Interviewer: The target is a peptidoglycan recognition protein from Leptidea sinapis: MDSECGEVPLAWWGSDRPPNNPVPLEKPVYYVIIQHTVSPECYTDEECVHLLRKIREVHIIKRKFNDIGNSFYVASNGNIYEGAGWNVGRHTRGYNNKSIGISFIGDFRDKLPTDAALKSAQEFIMCHVDNRNIFGDYKLLGHYQVSNTTSPGHLLKELIQTWPNFSKTVE

The starting design is a 63-residue minibinder: MEEPYPAYRYSSLRADPATRRLYRITGLAYRDAAGRIVKRELNARLLTGPPAERVLRSLRIIP

Here is the predicted structure of the unmutated complex.
Amino acid sequence: MDSECGEVPLAWWGSDRPPNNPVPLEKPVYYVIIQHTVSPECYTDEECVHLLRKIREVHIIKRKFNDIGNSFYVASNGNIYEGAGWNVGRHTRGYNNKSIGISFIGDFRDKLPTDAALKSAQEFIMCHVDNRNIFGDYKLLGHYQVSNTTSPGHLLKELIQTWPNFSKTVE
Amino acid sequence: MEEPYPAYRYSSLRADPATRRLYRITGLAYRDAAGRIVKRELNARLLTGPPAERVLRSLRIIP
Repeated sequence: MDSECGEVPLAWWGSDRPPNNPVPLEKPVYYVIIQHTVSPECYTDEECVHLLRKIREVHIIKRKFNDIGNSFYVASNGNIYEGAGWNVGRHTRGYNNKSIGISFIGDFRDKLPTDAALKSAQEFIMCHVDNRNIFGDYKLLGHYQVSNTTSPGHLLKELIQTWPNFSKTVE
Repeated sequence: MEEPYPAYRYSSLRADPATRRLYRITGLAYRDAAGRIVKRELNARLLTGPPAERVLRSLRIIP
């Protein structure tokens, strides 16, 4: 099985660059951290691939990351794209080696992601819990709880508090 | 656009709120002639019992 929970593999969308994610995560992970890219949204595979390749370039060239920072990216059409995947990402200082970062593609400071994106993200998390890549008692956190940021935006920040396993405490 | 990319195998969960059912989906994905990702479902297996109910409850589809 090349894609465990429906994500588009990095090798498929990111063929313009070889993968450079050398450090596997220890699975299962205990933290799932929700954020957003603060970028335009994308609704077609072509738009999303183009945008993700640009984000990847910025991360590698300007930010000096090994590869794209978040573990998975959720598009407004409901597609989910593998970033760092099940390798240690660069999305949340102090948490990269014990978490996955799920970033909604878009700027959600003043609006929610689409219903398709929200449904897909929740099904994706549950799929990985079922596959034992995420602990059943994992903590769902918003990025704001573990970094100095307003991410994932105040509307999504409020919404994820209603999601399974949302934790008001980091520990 | 590049030539059609080879197929890859995928699995996923799909919850249907209208019927309150949970499915394990397996299939193939490929790039069509326009370069778009197309998924061909090969199997949709109904999941039942307490494990499926826990997922549906977590997704707020059942109480």

Where do they meet?

Designer: The binder's first strand pairs with the target's N-terminal loop, Met1 to Gly6. Nearby binder residues cover target Trp12, and others meet the target helix running through Lys119, Met126 and Asp130. All structures here are computed, and every verdict on binding is a prediction from the modeled interface, not a measurement.

Interviewer: What happens with R9L and K39E?

Designer: The variant ranks far lower. Binder Arg9 rests against target Met1 and pairs through its backbone with Asp2 and Ser3, while binder Lys39 hydrogen-bonds to the backbone of target Gly6. No reliable pose remains. Removing positive charge near an acidic loop may hurt, but the two swaps can't be separated.

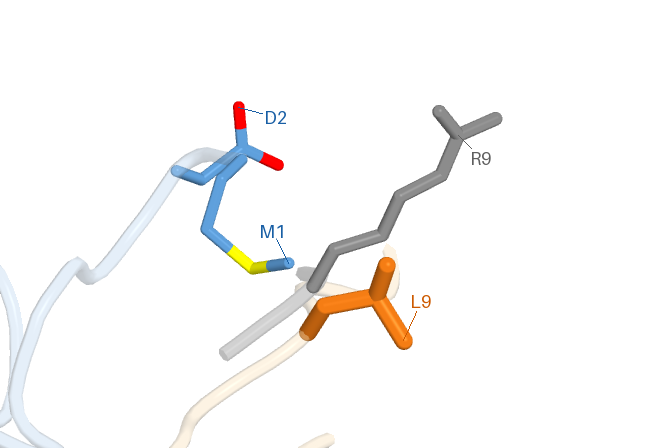
R9L overlaid on the earlier pose near target Met1 and Asp2, with the old side chain gray, the new one orange and target residues blue. These views use one predicted model apiece and draw its polar contacts as dashes; the description keeps to bonds found in a majority of the models.

Interviewer: And A15N?

Designer: Predicted affinity decreases sharply. The backbone of binder Ala15 hydrogen-bonds to target Lys119 and Glu123, and with asparagine the complex becomes uncertain. That close approach may leave little room for a larger side chain.

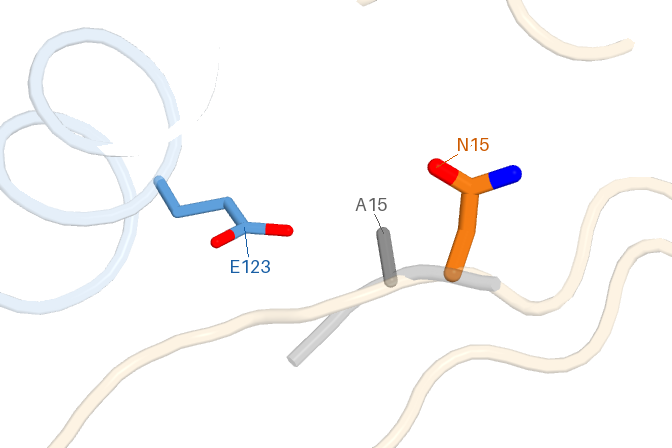
A15N overlaid on the earlier pose, beside target Glu123.

Interviewer: How about P6A?

Designer: It is a much poorer predicted binder. Binder Pro6 sits in a loop and makes a backbone hydrogen bond to target Trp12. Alanine has the same carbonyl, yet yields no dependable pose, so proline's rigidity may hold that loop in place.

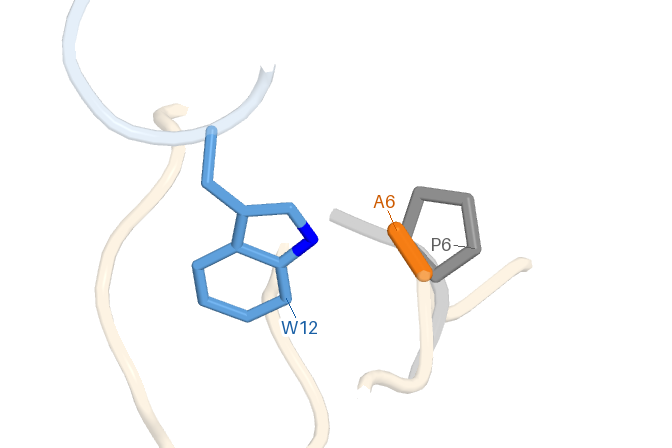
P6A overlaid on the earlier pose, beside target Trp12.

Interviewer: What does E2D do?

Designer: It ranks far lower, without a trustworthy pose. Binder Glu2 is a loop residue with no stable hold on the target, and aspartate keeps its charge, so the contacts don't explain this.

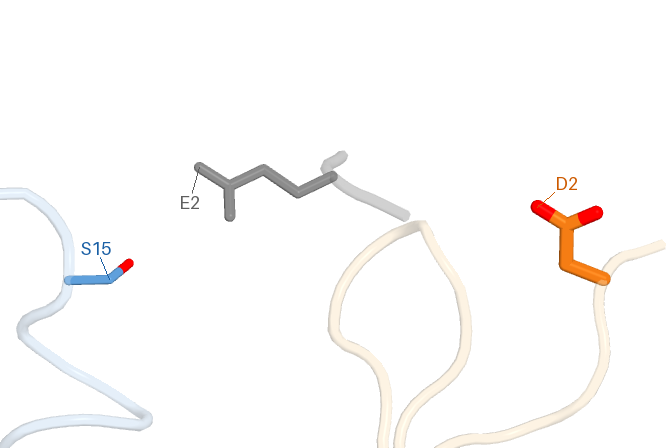
E2D overlaid on the earlier pose, near target Ser15.

Interviewer: What about R9E, L13Y and R31F together?

Designer: Predicted affinity decreases steeply, and the binder's placement is unresolved. Besides reversing the charge at position 9, this enlarges binder Leu13, which lies against target Met126 and Cys127. It also removes binder Arg31, which leans on target Trp12 and hydrogen-bonds to its backbone, a bond phenylalanine's ring cannot make. Any of these could matter.

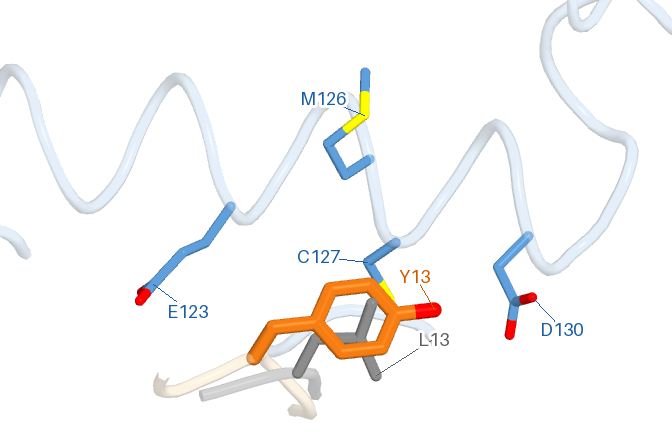
L13Y overlaid on the earlier pose, among target Glu123, Met126, Cys127 and Asp130.

Interviewer: And P6E with L13W?

Designer: This pair also ranks far lower, with no convincing pose. Tryptophan may crowd the spot that leucine fills on the target helix, but losing binder Pro6 beside target Trp12 could be enough, as P6A suggests.

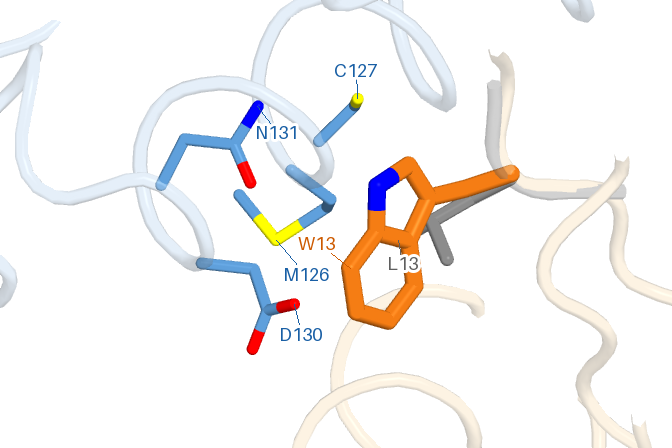
L13W overlaid on the earlier pose, among target Met126, Cys127, Asp130 and Asn131.

Interviewer: How do Y5W and V55P fare?

Designer: They give a far poorer predicted binder that doesn't dock reliably. Binder Tyr5 has no consistent contact at this stage, while binder Val55 presses on target Met126 from a helix. Proline tends to disrupt helices, which makes it a suspect, though it isn't tested alone.

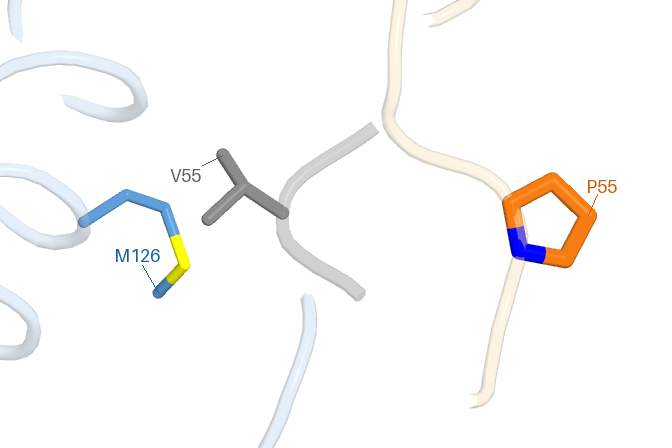
V55P overlaid on the earlier pose, beside target Met126.

Interviewer: What of S12N and R36A?

Designer: Predicted affinity decreases greatly, and the pose is uncertain. Binder Ser12, on the first strand, only grazes target Glu4, Cys5, Gly6 and Cys127, and binder Arg36, on the third, has no lasting contact. These contacts offer no clear cause.

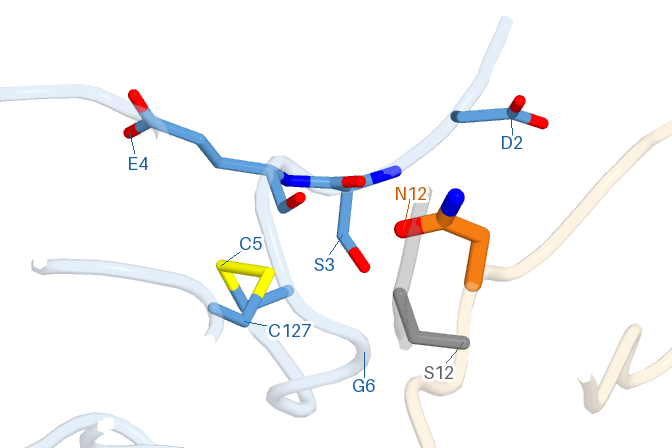
S12N near target Glu4, Cys5, Gly6 and Cys127.

Interviewer: What comes of Y8F and K39R?

Designer: The variant ranks higher and becomes the working design. Binder Tyr8 lies against target Asp2, Ser3, Pro9 and Trp12. Phenylalanine, lacking the hydroxyl, trades Asp2 for the greasier Met1 and Val8. Binder Arg39 keeps the bond to target Gly6. Meanwhile binder Arg9 moves a backbone bond from target Asp2 to Met1, and binder Ser11 stops resting on Met1. Either swap could supply the gain.

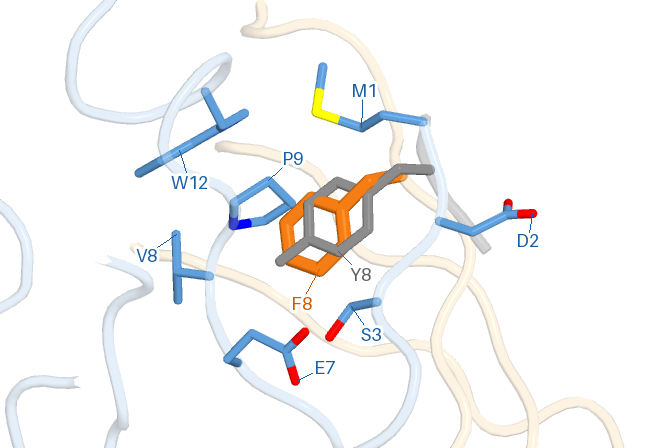
Y8F among target Met1, Asp2, Ser3, Val8, Pro9 and Trp12.

Interviewer: And L13Q with R60K?

Designer: That is a poorer predicted binder than the working design. Binder Gln13 keeps target Cys127 and gains a hydrogen bond to Asp130, but gives up Met126. Binder Lys60 only brushes target Thr162, whose backbone the arginine hydrogen-bonds to. The new polar contact apparently doesn't repay these losses.

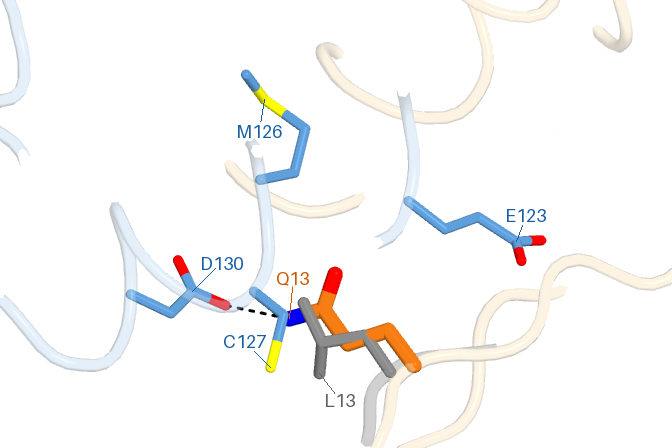
L13Q among target Glu123, Met126, Cys127 and Asp130.

Interviewer: What happens with Y10F and R31K?

Designer: They rank far lower, leaving no credible pose. In the working design, binder Tyr10 rests on target Gly6 and binder Arg31 on target Trp12. Lysine lacks arginine's flat end group, which suits an aromatic ring, but the missing tyrosine hydroxyl could also matter.

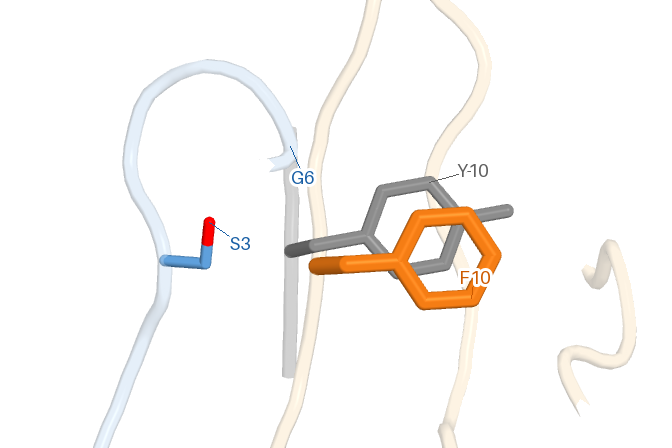
Y10F near target Ser3 and Gly6.

Interviewer: How about F8Y, V38R and R40V?

Designer: Predicted affinity increases, and this is now the working design. Binder Tyr8 resumes its original contacts, while positions 38 and 40 on the third strand stay clear of the target before and after. Between them, binder Arg39 gains a salt bridge to target Asp45. Binder Pro17 also reaches target Lys119, and binder Arg31 regains its bond to the Trp12 backbone.

Binder Arg9 loses its backbone bond to target Met1, binder Arg24 its bond to target Asn131, and binder Ile37 its contact with Trp12. The strand swaps may act indirectly, but none of the three is isolated.

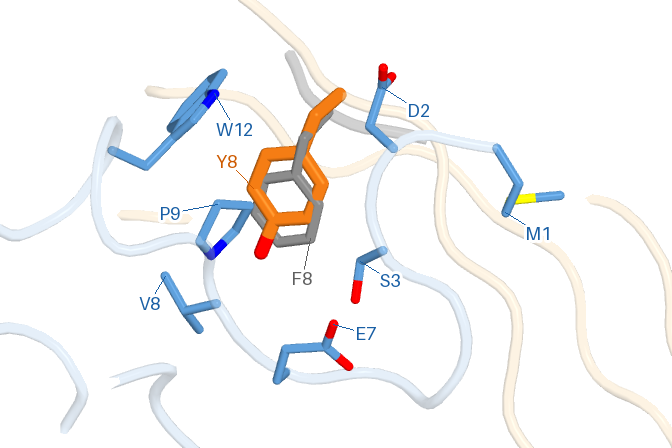
F8Y among target Met1, Asp2, Ser3, Val8, Pro9 and Trp12.

Interviewer: And A15Y, R24M and V55Y?

Designer: The result is a much poorer predicted binder with no settled pose. Bulky rings replace binder Ala15 and Val55, both close against the target helix, and methionine cannot form binder Arg24's salt bridge to target Asp130. Crowding or lost charge could each be responsible.

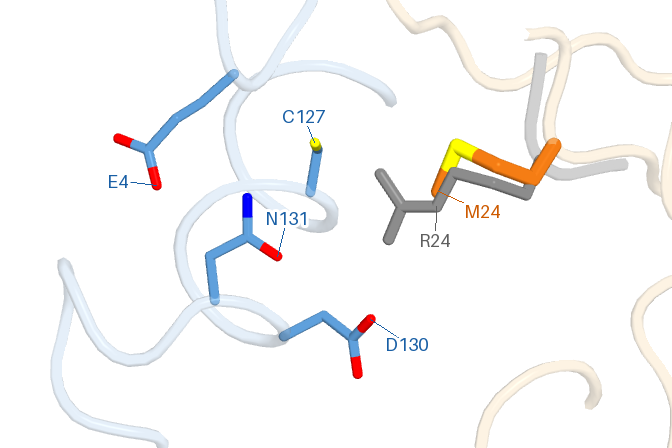
R24M overlaid on the earlier pose, near target Glu4, Cys127, Asp130 and Asn131.

Interviewer: What does L46P do?

Designer: It ranks higher and is carried forward as the working design. Neither leucine nor proline at this third-strand position has a regular target contact. Elsewhere, binder Arg24 recovers target Asn131, binder Ile37 gains a backbone bond to target Asp45, and binder Pro51 settles on target Met126. The binder's Pro17 contact and Arg39 salt bridge disappear. Proline may adjust the binder's backbone and how it seats.

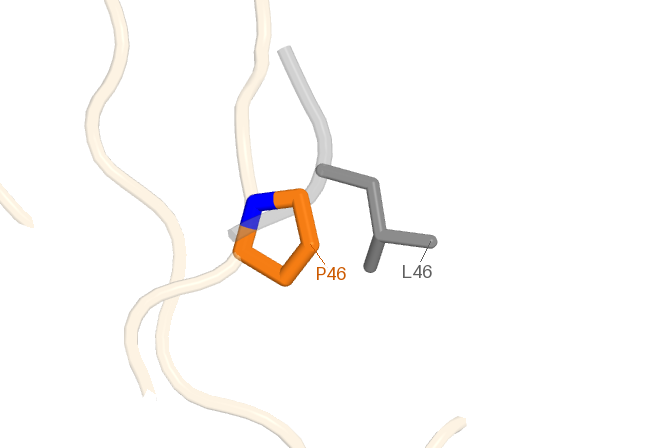
L46P, with no target residue close enough to be drawn.

Interviewer: What about E2N, S12Q and P51I?

Designer: Predicted affinity is about unchanged, so the working design stays. Binder position 2 loses a faint touch on target Ser15, while binder Gln12 now rests on target Cys5. Binder Ile51 extends from target Met126 to Val129 and Asp130, and binder Arg54 hydrogen-bonds to target Asn165. The added contacts bring no net benefit.

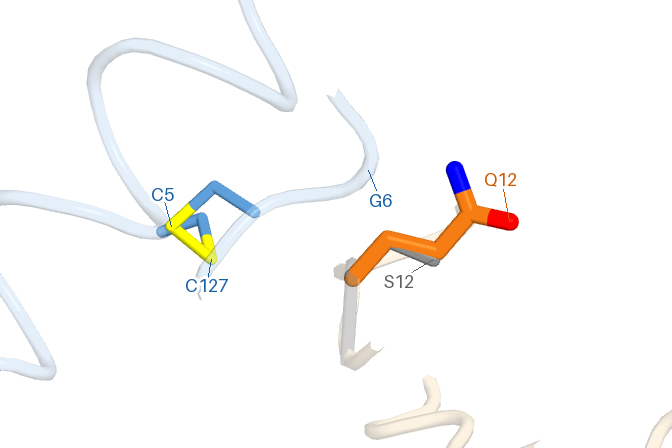
S12Q beside target Cys5, Gly6 and Cys127.

Interviewer: And R9K with Y10E?

Designer: That variant ranks far lower. The pose shifts, and binder Lys9 keeps neither arginine's contact with target Met1 nor its backbone pairing with Asp2 and Ser3. Binder Glu10 only skims target Gly6, where tyrosine also brushes Met1 and Ser3, and binder Ile37 leaves target Val8. Either swap may unsettle the strand pairing.

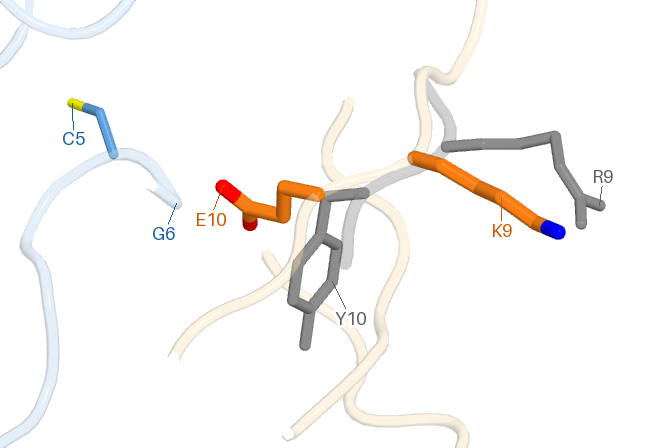
R9K and Y10E near target Cys5 and Gly6, with the old binder overlaid on the new pose.

Interviewer: Which design comes out best overall?

Designer: The one from the L46P step, which ranks far higher than the start and has a confidently modeled interface. It carries V38R, K39R, R40V and L46P, with Tyr8 restored: MEEPYPAYRYSSLRADPATRRLYRITGLAYRDAAGRIRRVELNARPLTGPPAERVLRSLRIIP

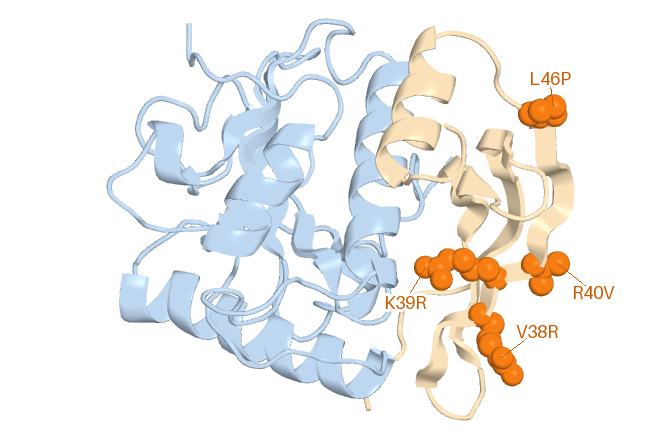
The final complex, with the target pale blue, the binder pale orange and side chains that differ from the start as orange spheres.

Interviewer: What does this target want from a binder?

Designer: The predictions favor a strand that pairs with the target's N-terminal loop through binder Arg9 and Ser11, with an aromatic ring at position 8. Binder Tyr5, Tyr8, Arg31 and Ile37 gather around target Trp12, with a rigid Pro6 in the adjoining loop.

Along the target helix, they favor modest hydrophobic side chains at binder positions 13, 51 and 55 around Met126, and binder Leu59 against Lys119 and Gln122. A small Ala15 suits the close approach, while binder Arg24 complements target Asp130 and Asn131. Third-strand swaps can help even without touching the target.

The clearest things to avoid are replacing Pro6, enlarging Ala15 and, for unexplained reasons, aspartate at position 2. Replacing Arg9, Leu13 or Arg31 also looks unfavorable, though that evidence comes only from combined swaps.